Designing a minibinder for an AsnC family regulator

The target is an AsnC family transcriptional regulator from Paracoccus jeotgali.

Target sequence: MPDATDRRILRQYLADPDQPMTELAERAGVTQATLWRRLDKMRQSGVIRGQTVQIDWRRMGYEVEVSLRFTLDKSSPRAFDDFTEAAREVPEVIEIQTFLGSVDFRLSVIARDMAHWQQIYRSRILTLPHVETSDALMLVTTVKHSDALPL

Starting minibinder: SVEKFFKKLKAKGKKMTKKEFIEILEEHSDVKKILEPYFKDFLEDDSEPDELSVREEIIGDDKTDIIEYEDYYGVTNSIIYSNGNLYFYQSAKR

Predicted complex (target, then binder):
């Protein structure tokens, strides 16, 4: 069970994971030796599972990001699993979310440009299994200044 | 302007061919530049359907202009002008 000292360390670590250990130790109110020992223990115990990378896909040359909503034909008990497995095989799908309600899945898809998006859509997205409906709304431009609204 | 473009389309009728649409689009170069990436393949591909529909709907208090076509993939593609914004919308139904 993490103690009060571990919780202080984690609060400061989460606020800025890239800060120098000297700053983290100071902000958490511990010596650097204590900080090292506590972090190491938390990693070995699995309290700290790791780190993830956030990528700005536009800077990688992907100028288009499309959010798609899907509803599935749920007559098959495997509909959700089949869809998920197929969607994971699409390289340009960077996020898959499931919902309870009127929308079953939301996918985020990246593409270099609109032509590339249409290629992905037609060849990989339209072929996903068990889809009853799908849609994507994309803001093209604001002609008059106003808040963007969904349909 | 986008508003003049849609006014011209609606005056033409509720249905039109690609040729008719392109002729009007060429008269509105500002709109052409904005929209070209979104329907270029459809308009340039002879194998695609040759018909577009144009309509005006009221959604809530907003007048919404819609250009719509179904492609050979069974996707309904729409260009939507509403509340000062242009949208591209794609939907499919099994």
């Amino acid at each position: 069970m993490p103690d009060a000292t571990d919780r202080r360390i984690l609060r400061q670590y989460l606020a800025d994971p890239d800060q120098p250990m000297t700053e983290l130790a100071e902000r958490a109110g511990v010596t650097q030796a204590t900080l090292w020992r506590r972090l190491d223990k938390m990693r070995q115990s699995g309290v700290i599972r790791g780190q993830t990378v956030q990528i700005d896909w536009r800077r990688m040359g992907y100028e288009v990001e499309v959010s798609l909503r899907f509803t599935l034909d749920k007559s098959s008990p495997r509909a959700f699993d089949d869809f998920t497995e197929a969607a994971r095989e699409v390289p340009e799908v960077i996020e898959i979310q499931t919902f309870l309600g009127s929308v079953d899945f939301r996918l985020s898809v990246i593409a270099r440009d609109m032509a590339h998006w249409q290629q992905i859509y037609r060849s990989r997205i339209l072929t996903l299994p068990h889809v009853e409906t799908s849609d994507a709304l994309m803001l093209v431009t604001t002609v008059k200044h106003s808040d963007a609204l969904p349909l | 302007s986008v508003e003049k473009f849609f006014k011209k389309l609606k005056a033409k009728g509720k249905k039109m061919t690609k040729k008719e649409f392109i002729e009007i689009l060429e008269e509105h170069s500002d709109v052409k530049k904005i929209l070209e990436p979104y329907f270029k393949d459809f308009l340039e591909d002879d194998s695609e359907p040759d018909e577009l529909s144009v309509r005006e709907e009221i959604i809530g208090d907003d007048k919404t202009d819609i250009i719509e076509y179904e492609d050979y993939y069974g996707v309904t593609n729409s260009i939507i002008y509403s509340n000062g914004n242009l949208y591209f919308y794609q939907s499919a139904k099994r």

All structures and binding outcomes here are computed predictions, not measurements.

Q: What does isoleucine in place of the binder's Phe88 do?

A: It underperforms the starting design in silico. Phe88 lies on a binder strand and rests against target Met114 and Met138. Isoleucine keeps the backbone hydrogen bond to Met138 and reaches target Val140, but loses Met114, as does binder Pro37. A broad ring probably spans the methionines better. The starting design remains the current lead.

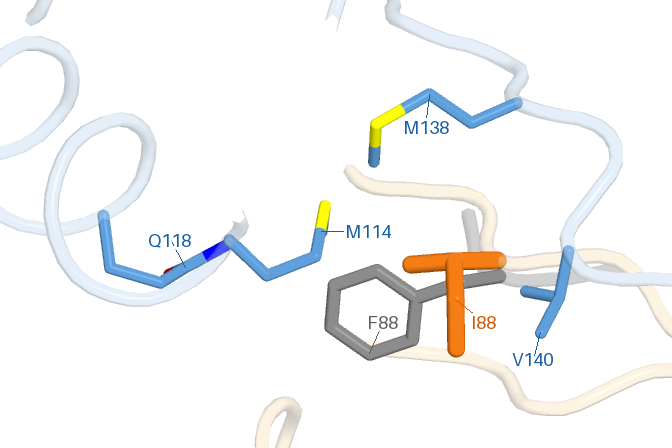
Isoleucine (new, orange) in place of Phe88 (old, gray), with target Met114, Met138 and Val140 in blue. In every panel, a dashed line is a polar contact in that particular model; the discussion ignores those that don't recur across predictions.

Q: What about tryptophan in place of Tyr73, with glutamine in place of Lys93?

A: The pair is predicted to be tolerated, ranking about level. Either ring at loop position 73 lies against target Arg122, and either side chain at strand position 93 only grazes target Glu132 and Thr133. Neither swap is kept.

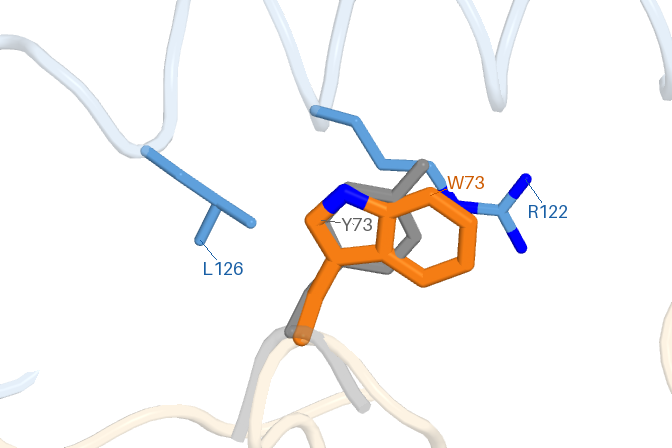
Tryptophan in place of Tyr73, with target Arg122 and Leu126.

Q: How does arginine in place of Tyr89 fare?

A: Predicted affinity rises. On the binder strand, tyrosine hydrogen-bonds to target Asp135 and also touches Ala136 and Leu137. Arginine gives up Ala136 but forms a salt bridge with Asp135 while still leaning on Leu137. The charge pairing likely explains the gain, and this mutant becomes the current lead.

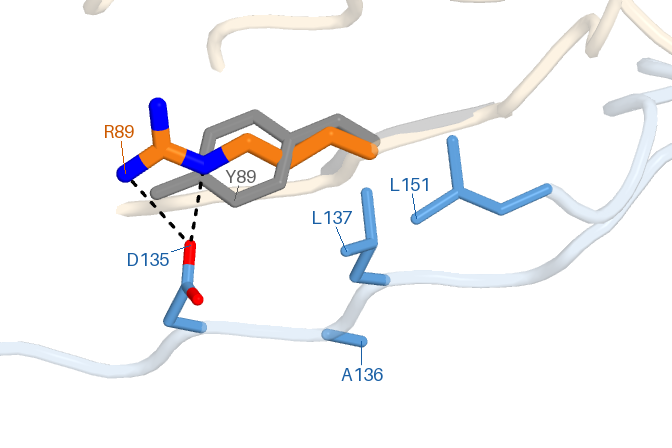
Arginine in place of Tyr89, with target Asp135, Ala136 and Leu137.

Q: What follows from tyrosine in place of Val75 and valine in place of Leu86?

A: The mutant ranks far worse and is dropped. Both positions are on strands. Tyr75 keeps target Leu126 but loses Tyr121, while the shorter Val86 no longer reaches target Val143. Binder Gln90 also loses its hydrogen bonds to target Trp117 and Gln118. Crowding by the new ring is plausible, but either swap could be responsible.

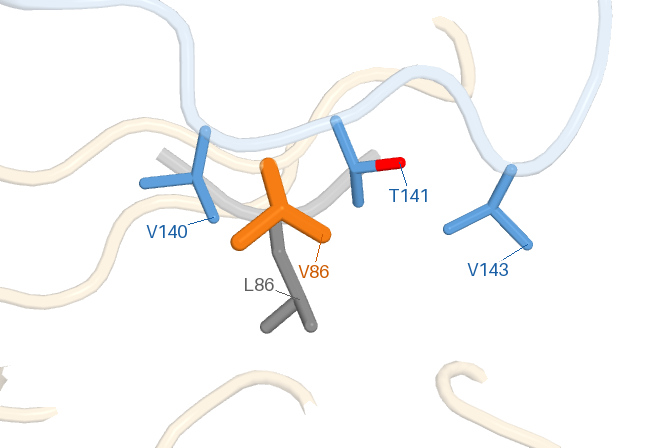
Valine in place of Leu86, with target Val140, Thr141 and Val143.

Q: And asparagine in place of Asp45, with leucine in place of Ile79?

A: This mutant outperforms the current lead in silico and replaces it. Neither loop position 45 nor strand position 79 steadily touches the target, before or after. Binder Gln90 gains contact with target Met138 and binder Leu86 loses target Val143, but these shifts offer no clear explanation.

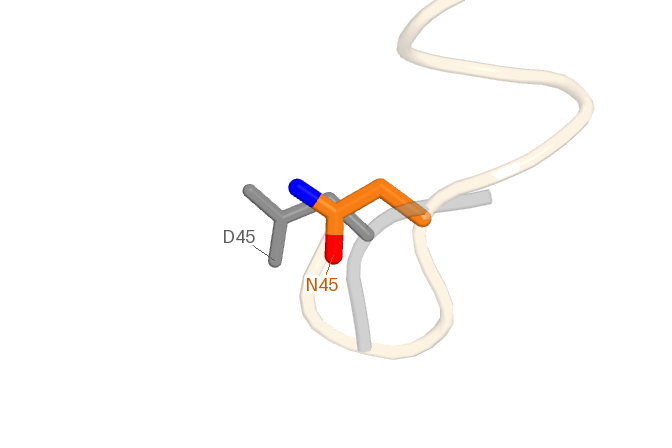
Asparagine in place of Asp45, with no target residue near enough to draw.

Q: What comes of leucine in place of Tyr81, lysine in place of Asn85 and isoleucine in place of Ala92?

A: Together these strand swaps are predicted to be advantageous, and they are carried into the current lead. Leu81 mostly lets go of target Val143. Lys85 stays against target Leu139 but lacks the asparagine's hydrogen bond to Thr142. Ile92 keeps its backbone bond to target Ser134 and adds packing there. That packing and isoleucine's liking for strands may help, though no swap can be credited alone.

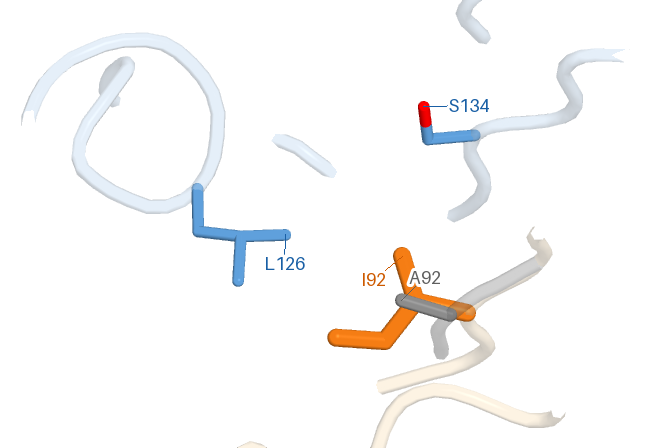
Isoleucine in place of Ala92, with target Leu126 and Ser134.

Q: What happens with phenylalanine in place of Val75?

A: Predicted affinity falls, so valine stays. The ring touches target Tyr121 and Leu126, as valine does, but binder Asp41 loses its salt bridge to target Arg122 and binder Tyr73 slips off Leu126. Taken with the tyrosine mutant, this suggests that a ring here displaces its neighbors.

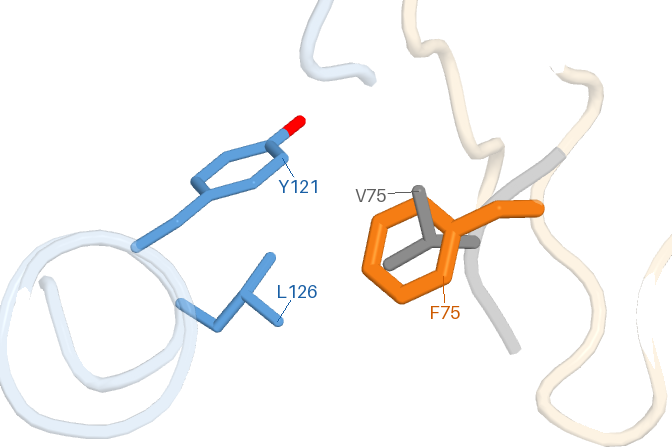
Phenylalanine in place of Val75, with target Tyr121 and Leu126.

Q: How about phenylalanine in place of Leu81 and threonine in place of Phe88?

A: The mutant is far less likely to bind, by the model, and is set aside. Phe81 finds no steady partner, and Thr88 holds target Met138 but loses Met114. Despite new contacts elsewhere, binder Val2 and Gly84 both release target Val143. Removing the ring at 88 probably contributes, since isoleucine alone also ranks worse there.

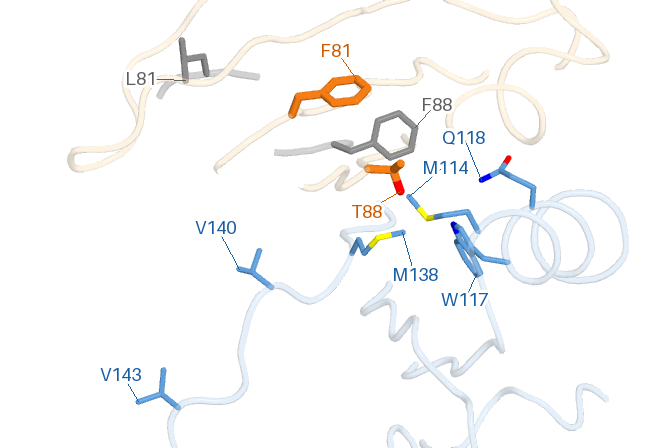
Threonine in place of Phe88 and phenylalanine in place of Leu81, with target Met114, Met138 and Val143.

Q: What is the effect of glutamate in place of Arg94?

A: It ranks worse, and arginine is retained. At the binder's tip, Arg94 hydrogen-bonds to the backbones of target Leu126 and Glu132. Glutamate loses both bonds and merely rests on Glu132, where like charges may repel.

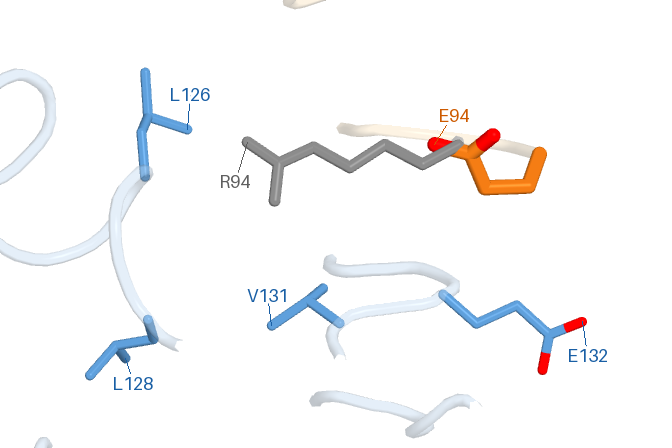
Glutamate in place of Arg94, with target Leu126 and Glu132.

Q: What if threonine in place of Pro37 accompanies isoleucine in place of Phe88?

A: The combination underperforms in silico and is not kept. Pro37, in a binder helix, sits against target Met114, which threonine only brushes. Ile88 again trades Met114 for target Val140. The isoleucine may account for the decline by itself, leaving the threonine's effect uncertain.

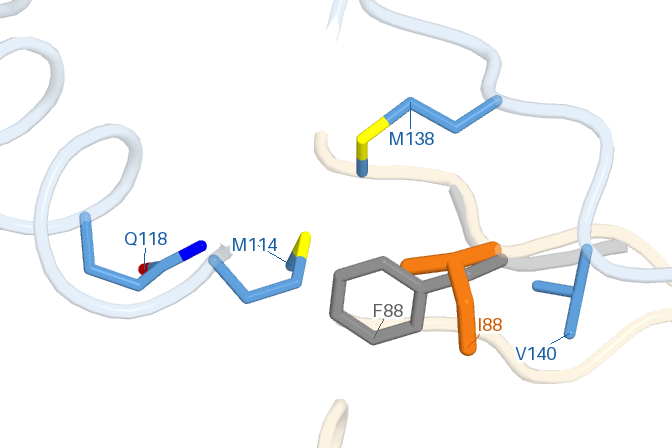
Isoleucine in place of Phe88, with target Met114, Met138 and Val140.

Q: How do glutamate in place of Asp41, arginine in place of Leu81 and glutamate in place of Leu86 fare?

A: They are predicted to be severely damaging, so the current lead stands. On its helix, Glu41 preserves the salt bridge to target Arg122, while Arg81 has no steady contact. Glu86 loses leucine's backbone bonds and nearly all its packing with target Val140 and Thr141, and binder Gly84 detaches from target Val143 and Lys144. A charge at this largely nonpolar spot may peel the strands apart, although it is not tested alone.

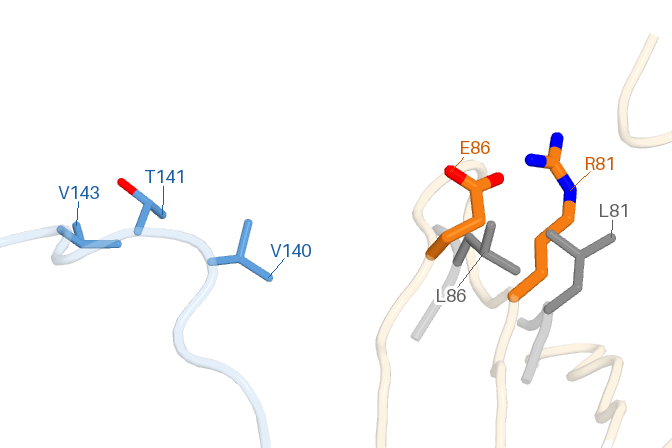
Glutamate in place of Leu86 and arginine in place of Leu81, with target Val140, Thr141 and Val143.

Q: What does isoleucine in place of Leu86 do?

A: The mutant ranks worse, and leucine remains. Isoleucine keeps the bonds and packing with target Val140 and Thr141 and adds Val143, while binder Gly84 loses its bond to target Lys144. The contacts do not clearly explain the decline, though branching next to the backbone may fit less well.

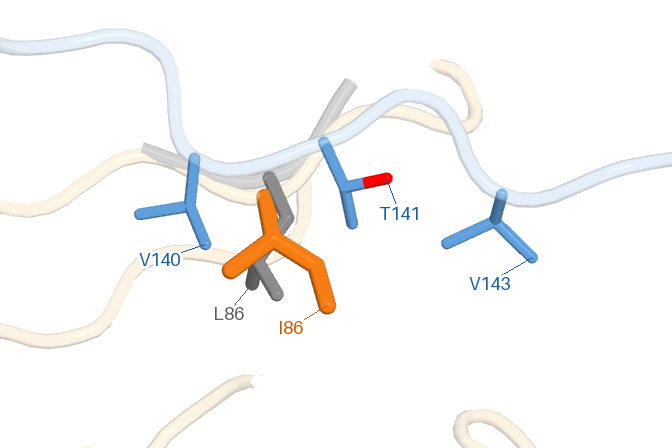
Isoleucine in place of Leu86, with target Val140, Thr141 and Val143.

Q: And asparagine in place of Gly84?

A: Predicted affinity is essentially unchanged, and the swap is not adopted. This loop residue keeps its backbone bond to target Val143 but loses the one to Lys144, which therefore seems dispensable.

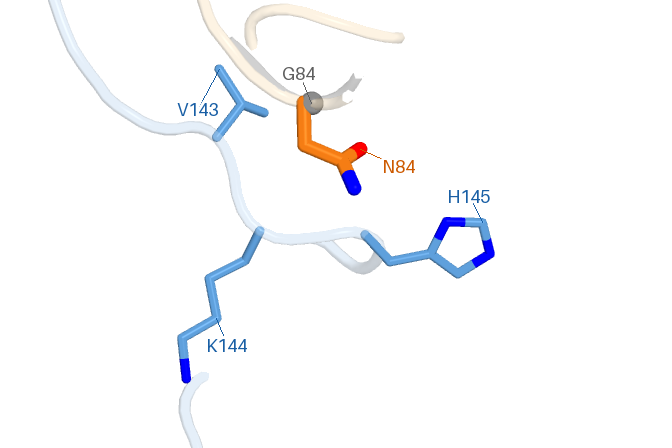
Asparagine in place of Gly84, with target Val143 and Lys144.

Q: What results from phenylalanine in place of Gly60, leucine in place of Arg89 and leucine in place of Gln90?

A: Predicted affinity falls sharply, and the swaps are discarded. Loop position 60 stays clear of the target. Leu89 still touches target Leu137 but cannot form the salt bridge to Asp135. Leu90 nestles against target Trp117, Tyr121 and Met138, yet forfeits glutamine's hydrogen bonds to Trp117 and Gln118. Nonpolar packing seems a poor substitute for these polar links, though the swaps' effects cannot be separated.

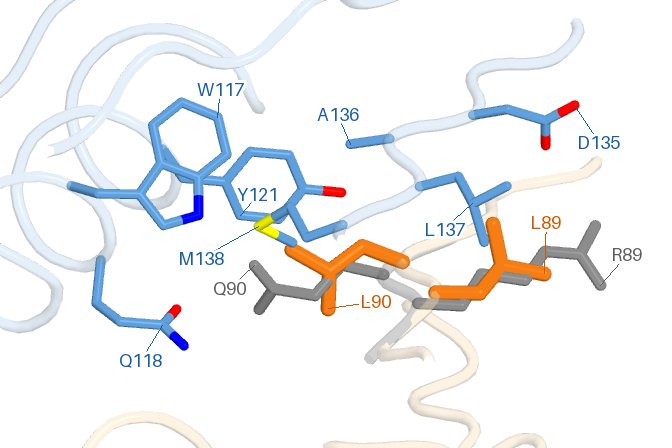
Leucine in place of both Gln90 and Arg89, with target Trp117, Gln118 and Asp135.

Q: What about glutamine in place of Leu86, with leucine in place of Phe88?

A: The mutant ranks far worse and is not kept. Gln86 loses its hold on target Val140 and Thr141, and Leu88 keeps target Met114 but loses its packing and backbone bond with Met138. The strand pairing appears to loosen, as with glutamate at 86, but both swaps may contribute.

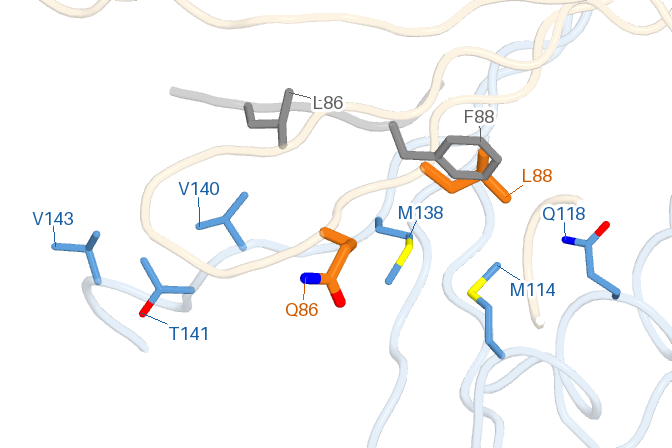
Leucine in place of Phe88 and glutamine in place of Leu86, with target Met114, Met138, Val140 and Thr141.

The best design overall carries Asn45, Leu79, Leu81, Lys85, Arg89 and Ile92. It far outperforms the start in silico, and its predicted interface is confident.

Final sequence: SVEKFFKKLKAKGKKMTKKEFIEILEEHSDVKKILEPYFKDFLENDSEPDELSVREEIIGDDKTDIIEYEDYYGVTNSLILSNGKLYFRQSIKR

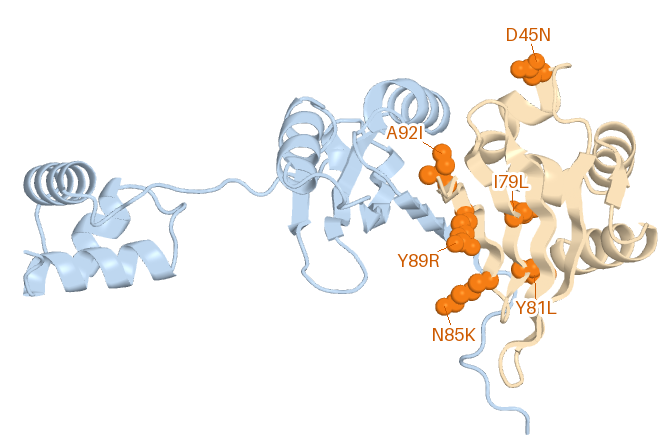
The final complex, with the target pale blue, the binder pale orange and side chains that differ from the start as orange spheres.

The predictions favor a binder whose residues 84 to 94 pair backbone to backbone along the target from Lys144 to Glu132. They favor leucine at binder position 86 against target Val140 and Thr141, and phenylalanine at 88 across target Met114 and Met138. Arginine suits position 89 beside target Asp135, and position 94, where it bonds to the target's backbone. Glutamine at 90 appears to suit target Trp117 and Gln118, and a compact valine at 75 fits against target Tyr121 and Leu126. The predictions argue against rings at 75, smaller side chains at 88, polar or beta-branched ones at 86, an acid at 94, and replacing the polar pair at 89 and 90 with leucines.